A binder for this site on a bacteriophage protein has to grip a surface made mostly of loops, where aromatic rings lie among charged side chains and exposed backbone groups. The chemical problem is to cover the rings while giving the neighbouring polar atoms partners to make up for the water they lose.

Target sequence: MSQFIGTSMPRGFAGEITRGFFDFTTEVHKNNGTVTAFGVPVKLDGQTVAATTANTDAVYGFAVREYGQVDAAGVQKADILTVLRRGYMVVKTAGGTPALGGTVYLKTDGTITADKGTNTAIPGCTFMGAADASGLVEIAFNI

Starting design, an 83-residue minibinder: HHLELSDFSRRGLREVFREQARFMRRQGIPARPAVRRFRALERAGASRRGLRQAINTTALRMTQRQKREMKRRVVRLYHRLHQ

This is the structural model for those sequences.
Amino acid sequence: MSQFIGTSMPRGFAGEITRGFFDFTTEVHKNNGTVTAFGVPVKLDGQTVAATTANTDAVYGFAVREYGQVDAAGVQKADILTVLRRGYMVVKTAGGTPALGGTVYLKTDGTITADKGTNTAIPGCTFMGAADASGLVEIAFNI
Amino acid sequence: HHLELSDFSRRGLREVFREQARFMRRQGIPARPAVRRFRALERAGASRRGLRQAINTTALRMTQRQKREMKRRVVRLYHRLHQ
């Protein structure tokens, strides 16, 4: 076995649905204009979704990145956002050392971490393994 | 029961995608952009992971009922490929 050739994405990208064999649940919601990244937690804001900004926010789901989507800032503010409600996804951590079965926490700035500290556990959300060098890691949500 | 897309060979994933595209057309879901994307990934030598990502992204266009039916079709395909 001399060489492996092909276009590959090492861990994938934030907001990528990874497994579940078509057995994942997503919902389409209007973005209230505050969700500007994929693979991040979101909360309900009336009939829309909004970025989480505090560790006391109730996480409704995670923003899904469709293949070929670019930075959501300009496109997602007034547009439709796909939200993962149940399934497996790649996210980017803001710290800590994720491990299989480890709790996913919401930081005071609304980002996610493996560090407990004073951060708030996201119900039904666990890491599926270690993060790569870029901080990308798979999570399970509401499985 | 525990079948995942990672259980398919590269050729198997192409067959999964062909079934997915055929199913989408019967459901009235536009398939052409997904077909172009998948073919481009194949020509570029994309890994099995890349092909799985394309299949999962394409499935975002399906309702939960459609995804359940698609799962049943892909399970049947797996068994046919491994007879």

All structures and binding effects described here are computed estimates that only experiment could confirm. In the starting model, the binder's N-terminal loop lies along target G20 and F21. Its helix 4 runs past target F21, F22, F24 and T25, helix 3 stretches from target R11 and E16 toward F22, E66 and Y67, and helix 2 also meets target Y67. Each variant carries one replacement and is compared with the reference, the best design so far, which is initially the starting design.

The K67Y variant is predicted to engage the target far less strongly than the reference does. Binder K67, in helix 4, lies against target F22 and F24, where its flexible chain can follow the aromatic surface. The tyrosine variant cannot be placed on the target with confidence, so its contacts are unknown. A broad, rigid ring may not fit where the slender lysine does.

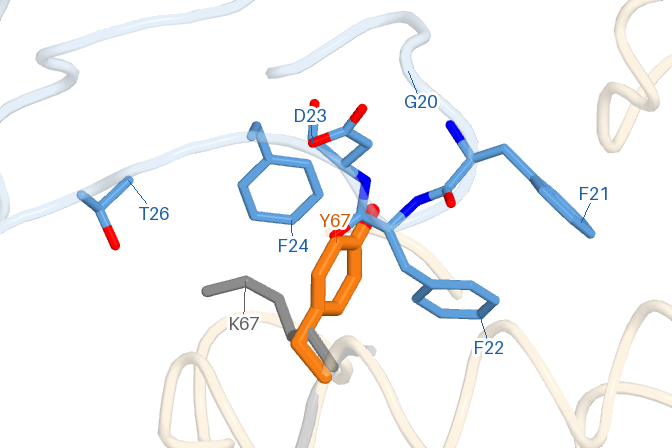
K67Y laid onto the earlier design's pose near target F21, F22 and F24, with the old side chain gray, the new one orange and target residues blue. Only one of the repeated predictions is pictured each time, with dashes for its possible hydrogen bonds; a bond that most other predictions lack is treated as absent in the text.

The binder carrying L41Y roughly matches the reference in predicted binding. Leucine at this helix 2 position rests against target Y67, and tyrosine does the same. Either side chain apparently supplies enough cover for that ring, and the reference is unchanged.

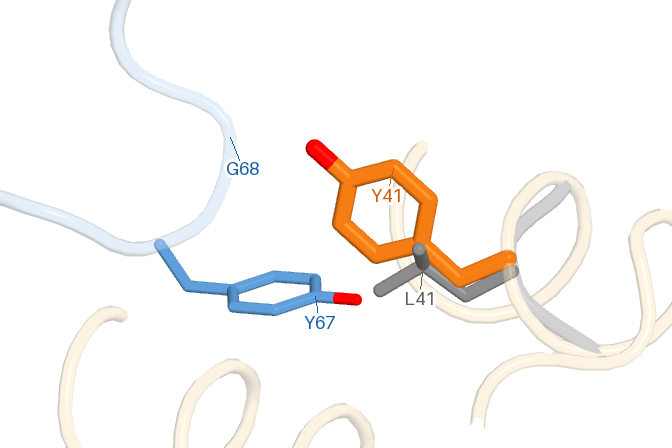
L41Y beside target Y67 and G68, with the old binder laid onto the new pose.

With Q64V present, the binder's hold on the target is expected to loosen. Binder Q64, in helix 4, hydrogen-bonds to the backbone of target F24 and to target T25. Valine is shorter and has no polar side-chain atoms with which to replace those bonds. That is a plausible cause, although the variant's pose is too uncertain to inspect.

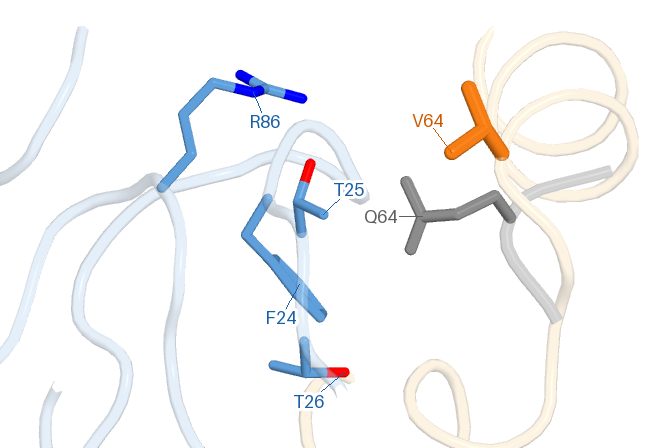
Q64V near target F24, T25, T26 and R86.

For E4A, predicted binding deteriorates sharply relative to the reference. Binder E4, in the N-terminal loop, sits against target G20 and hydrogen-bonds to the backbone of target G20 and F21. No reliable arrangement emerges with alanine. A glutamate carboxylate is a good acceptor for backbone NH groups, so removing it may untether this loop from the target.

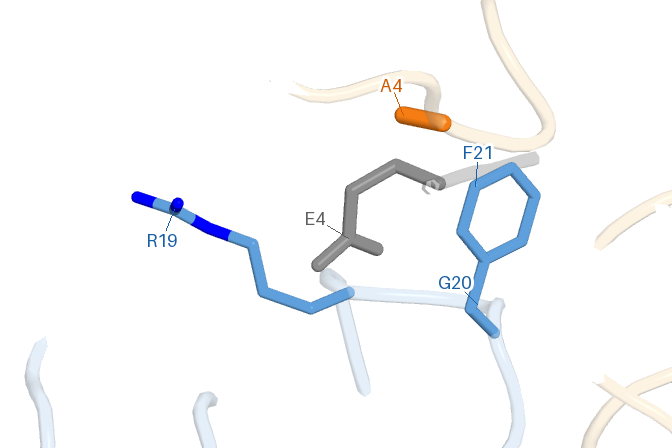
E4A near target R19, G20 and F21.

The Q64L variant binds less strongly than the reference in the prediction. Leucine is close to glutamine in size, but it only grazes target F24 and R86, and the hydrogen bonds to target F24 and T25 disappear. A new bond from binder Q53 to the backbone of target R65 does not compensate. Together with valine, this suggests that position 64 needs its polar group.

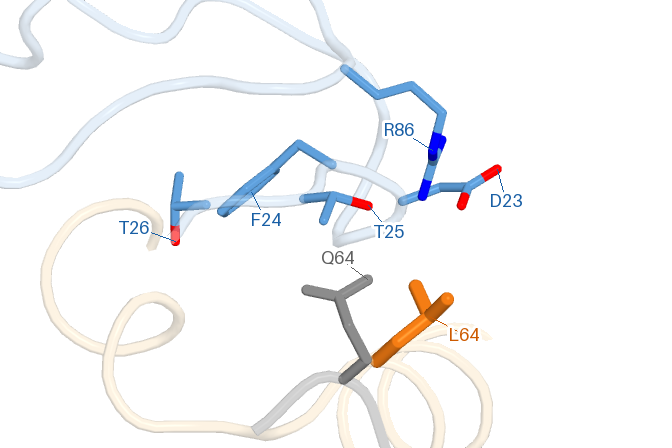
Q64L near target F24, T25, T26 and R86.

Carrying E4G, the binder falls far short of the reference in modelled binding. As with alanine, no dependable pose is found. Glycine adds backbone freedom but offers no substitute for the glutamate at target G20 and F21. The shared outcome points to the missing side chain as the likely cause.

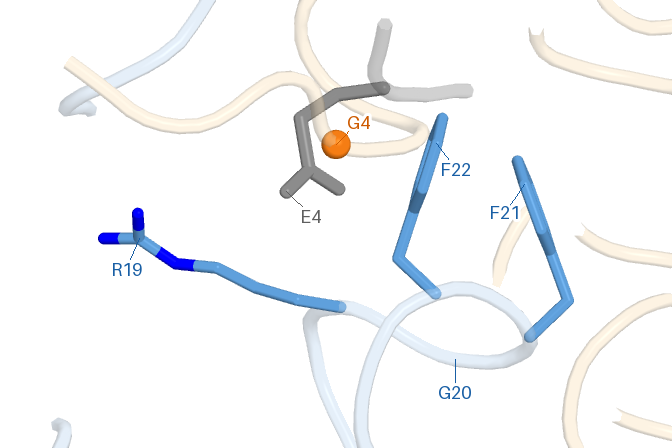
E4G near target R19, G20, F21 and F22.

With L3I in place, the predicted grip stays about the same. Binder L3, in the N-terminal loop, touches the ring of target F21, and isoleucine keeps that contact. The two side chains have equal size and similar hydrophobicity, and the position seems indifferent to where the branch falls. The replacement is not kept.

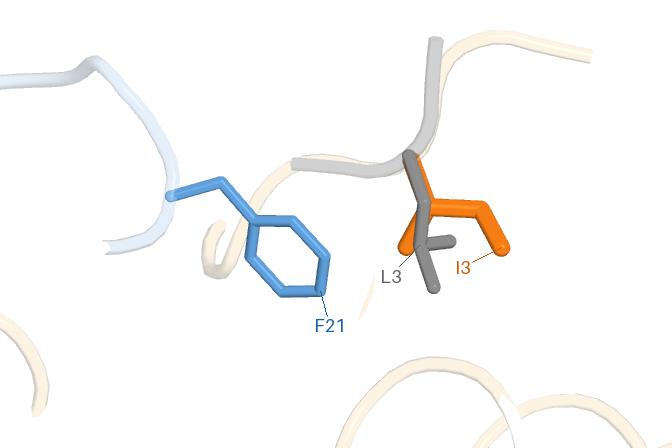
L3I beside target F21.

For Q64Y, computed binding declines relative to the reference. Tyrosine contacts target I17, F24, T26, V64, E66 and T82 and hydrogen-bonds to T26, but the binder adopts a different pose, and the glutamine's bonds to target F24 and T25 are gone. Valine, leucine and tyrosine all give up that pairing, and even this broad new contact surface does not appear to repay it.

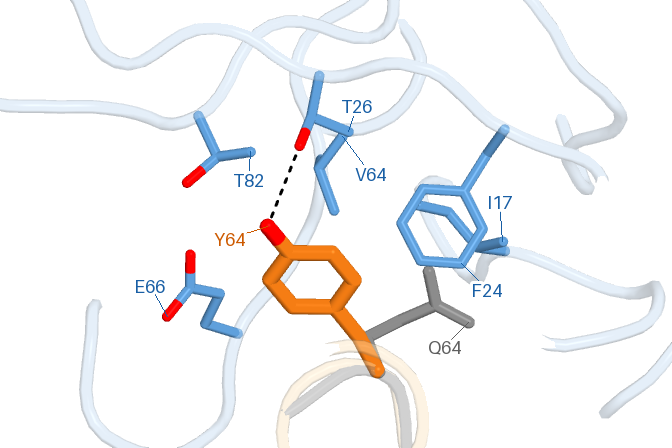
Q64Y among target I17, F24, T26, V64, E66 and T82, with the old binder laid onto the new pose.

The R49Y variant is expected to engage the target more weakly than the reference. Binder R49, in helix 3, lies along target R11 and G12, hydrogen-bonds to the R11 backbone and forms a salt bridge with target E16. Tyrosine stays against G12 and E16 and hydrogen-bonds to E16 and the backbone of target F13. It loses R11, however, and its neutral hydroxyl is probably a poorer partner for a carboxylate than arginine's charged tip.

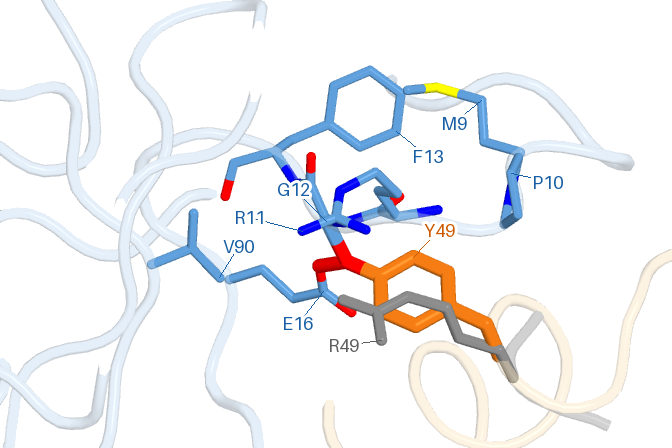
R49Y near target R11, G12, F13 and E16.

The binder with N56H performs about as well as the reference in predicted binding. Binder N56, in helix 3, only brushes target I17, T18 and F24, whereas histidine settles against target I17 and R19. Meanwhile, binder T57 loses its contact with target E66. The gain and loss may cancel, and the reference stands.

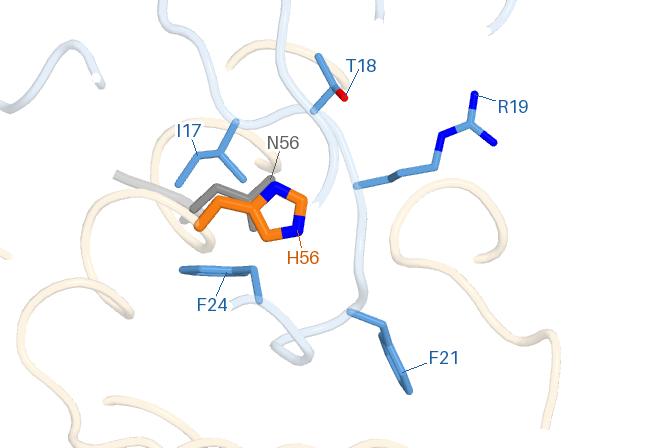
N56H near target I17, T18, R19 and F24.

When L41W is present, the hold is predicted to remain much as it was. Tryptophan keeps the leucine's contact with target Y67 and reaches target F4, while binder N56 gains contact with target F24. In exchange, binder E4 loses its bond to the target F21 backbone, and binder L60 leaves target E66. As with tyrosine, a larger side chain at position 41 brings no net benefit and is not adopted.

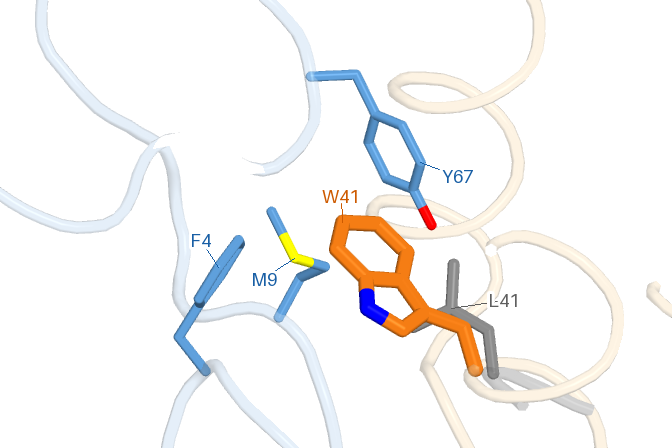
L41W near target F4, M9 and Y67.

For Q53N, predicted binding improves relative to the reference. Binder Q53, in helix 3, lies against target E16. Asparagine keeps the amide on a chain shorter by one methylene and meets target F13 instead, while binder N56 comes into fuller contact with target I17. The shorter side chain may let this stretch of helix sit more snugly against the target loop. Q53N becomes the reference and is carried forward.

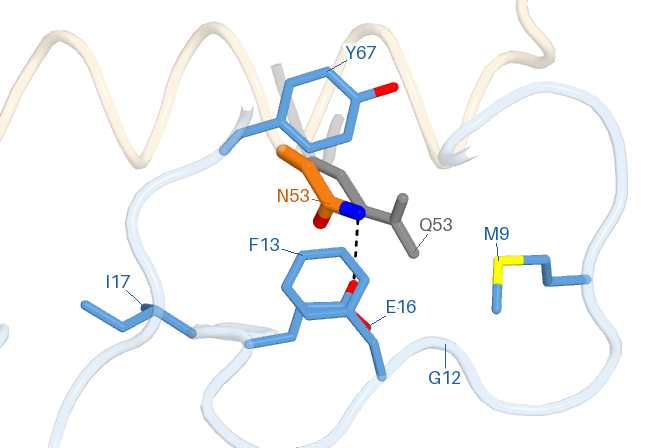
Q53N near target F13, E16 and I17.

The F8Y variant engages the target less strongly than this new reference, according to the prediction. Binder F8, in the N-terminal loop, makes only glancing contact with target F21. With tyrosine the pose shifts, and the ring skims target F4, I5 and G6. Binder L5, S6 and D7 gain interactions with target F22, M9 and the G6 backbone, respectively, but binder N56 leaves target I17 and binder K67 leaves target F24. The rearrangement seems to cost more than it returns, though the contacts do not explain why an added hydroxyl causes it.

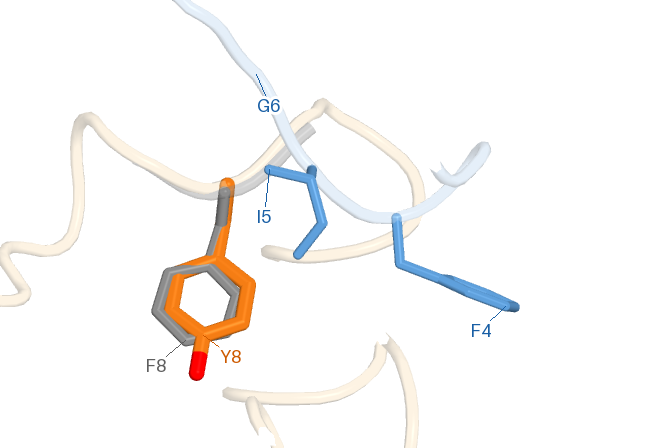
F8Y near target F4, I5 and G6, with the old binder laid onto the new pose.

Bearing R49K, the binder greatly underperforms the reference in computed binding. Lysine retains the positive charge and the hydrogen bond to the target R11 backbone, but loses the salt bridge with target E16 and the close fit along R11 and G12. Binder N56 also loses a hydrogen bond to the target I17 backbone. Charge alone appears insufficient: arginine's longer, flat-ended side chain can span R11 and E16, which neither lysine nor tyrosine manages.

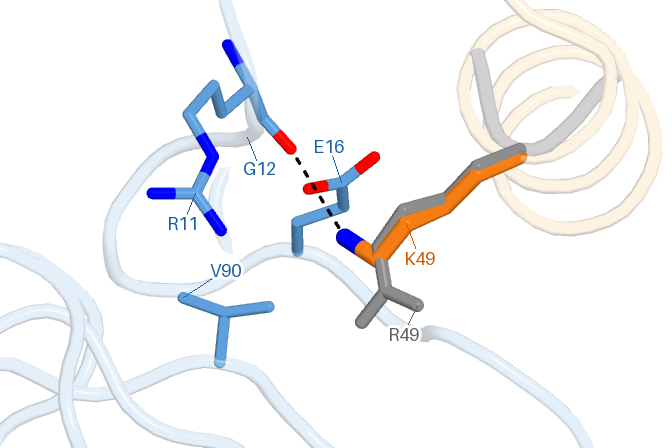
R49K near target R11, G12 and E16, with the old binder laid onto the new pose.

With T57Q added, the hold is expected to tighten. In the reference, binder T57 in helix 3 contacts only target E66. Glutamine lies against both E66 and Y67 of the target and hydrogen-bonds to the backbone of target R65 and Y67. Its greater reach and an amide that can both donate and accept probably suit this exposed backbone. The replacement is kept, making Q53N/T57Q the reference.

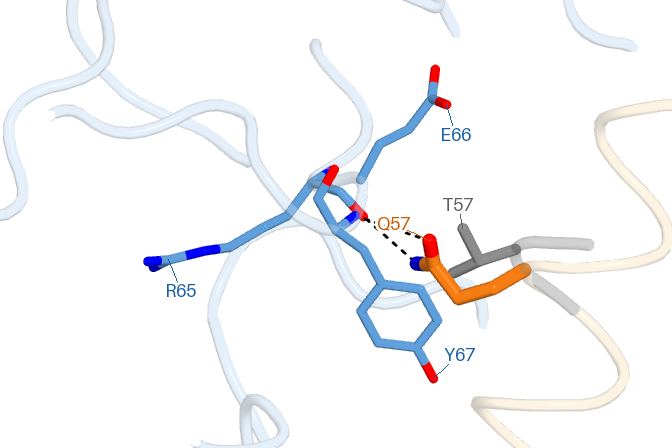
T57Q beside target R65, E66 and Y67.

For K71I, modelled binding weakens relative to the reference. Binder K71, in helix 4, rests on target F21, while isoleucine touches target F21, F22 and D23. The wider contact does not account for the decline. One possibility is that a branched hydrocarbon is a poorer neighbour for acidic D23 than a flexible, positive lysine.

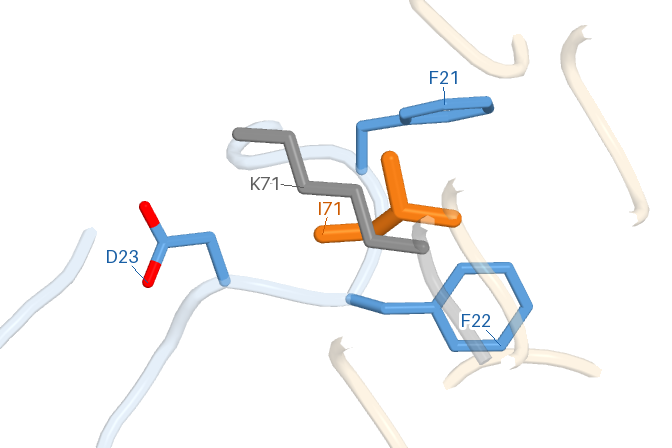
K71I near target F21, F22 and D23.

The best design overall is Q53N/T57Q, which has a confidently modelled interface and is predicted to bind far better than the starting design.

Final sequence: HHLELSDFSRRGLREVFREQARFMRRQGIPARPAVRRFRALERAGASRRGLRNAINQTALRMTQRQKREMKRRVVRLYHRLHQ

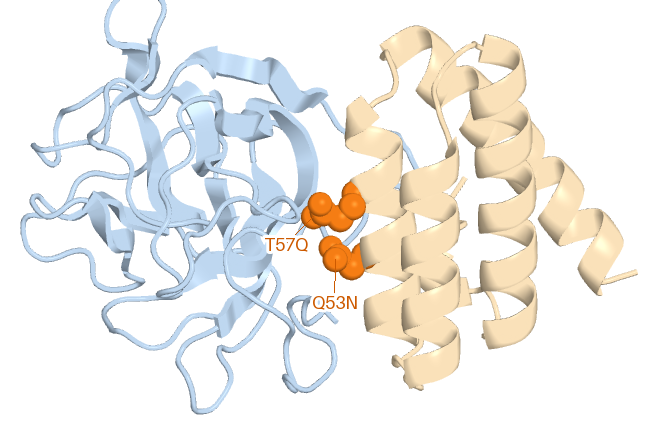
The whole final complex, with the target pale blue, the binder pale orange and the side chains that differ from the start as orange spheres.

The predictions favor a binder that covers the target's aromatic rings and anchors itself around them with well-placed polar groups. Binder L3, L5, I55, A59, M70, V74 and V75, together with K67 and K71, cover target F21 and F22, although several of these positions remain untested. The favored anchors are glutamate at binder position 4 for the target G20 and F21 backbone, arginine at 49 for target R11 and E16, and glutamine at 64 for target F24 and T25. In helix 3, a short amide at 53 suits the region of target F13, and a longer one at 57 reaches the backbone of target R65 and Y67.

Binder positions 3, 41 and 56 tolerate the replacements tried without predicted gain. The predictions argue against trimming binder E4, replacing Q64 with an aliphatic or aromatic residue, exchanging R49 for lysine or tyrosine, putting tyrosine at 8 or 67, and putting isoleucine at 71. At this site they favor polar side chains of the right length over simply adding hydrophobic contact.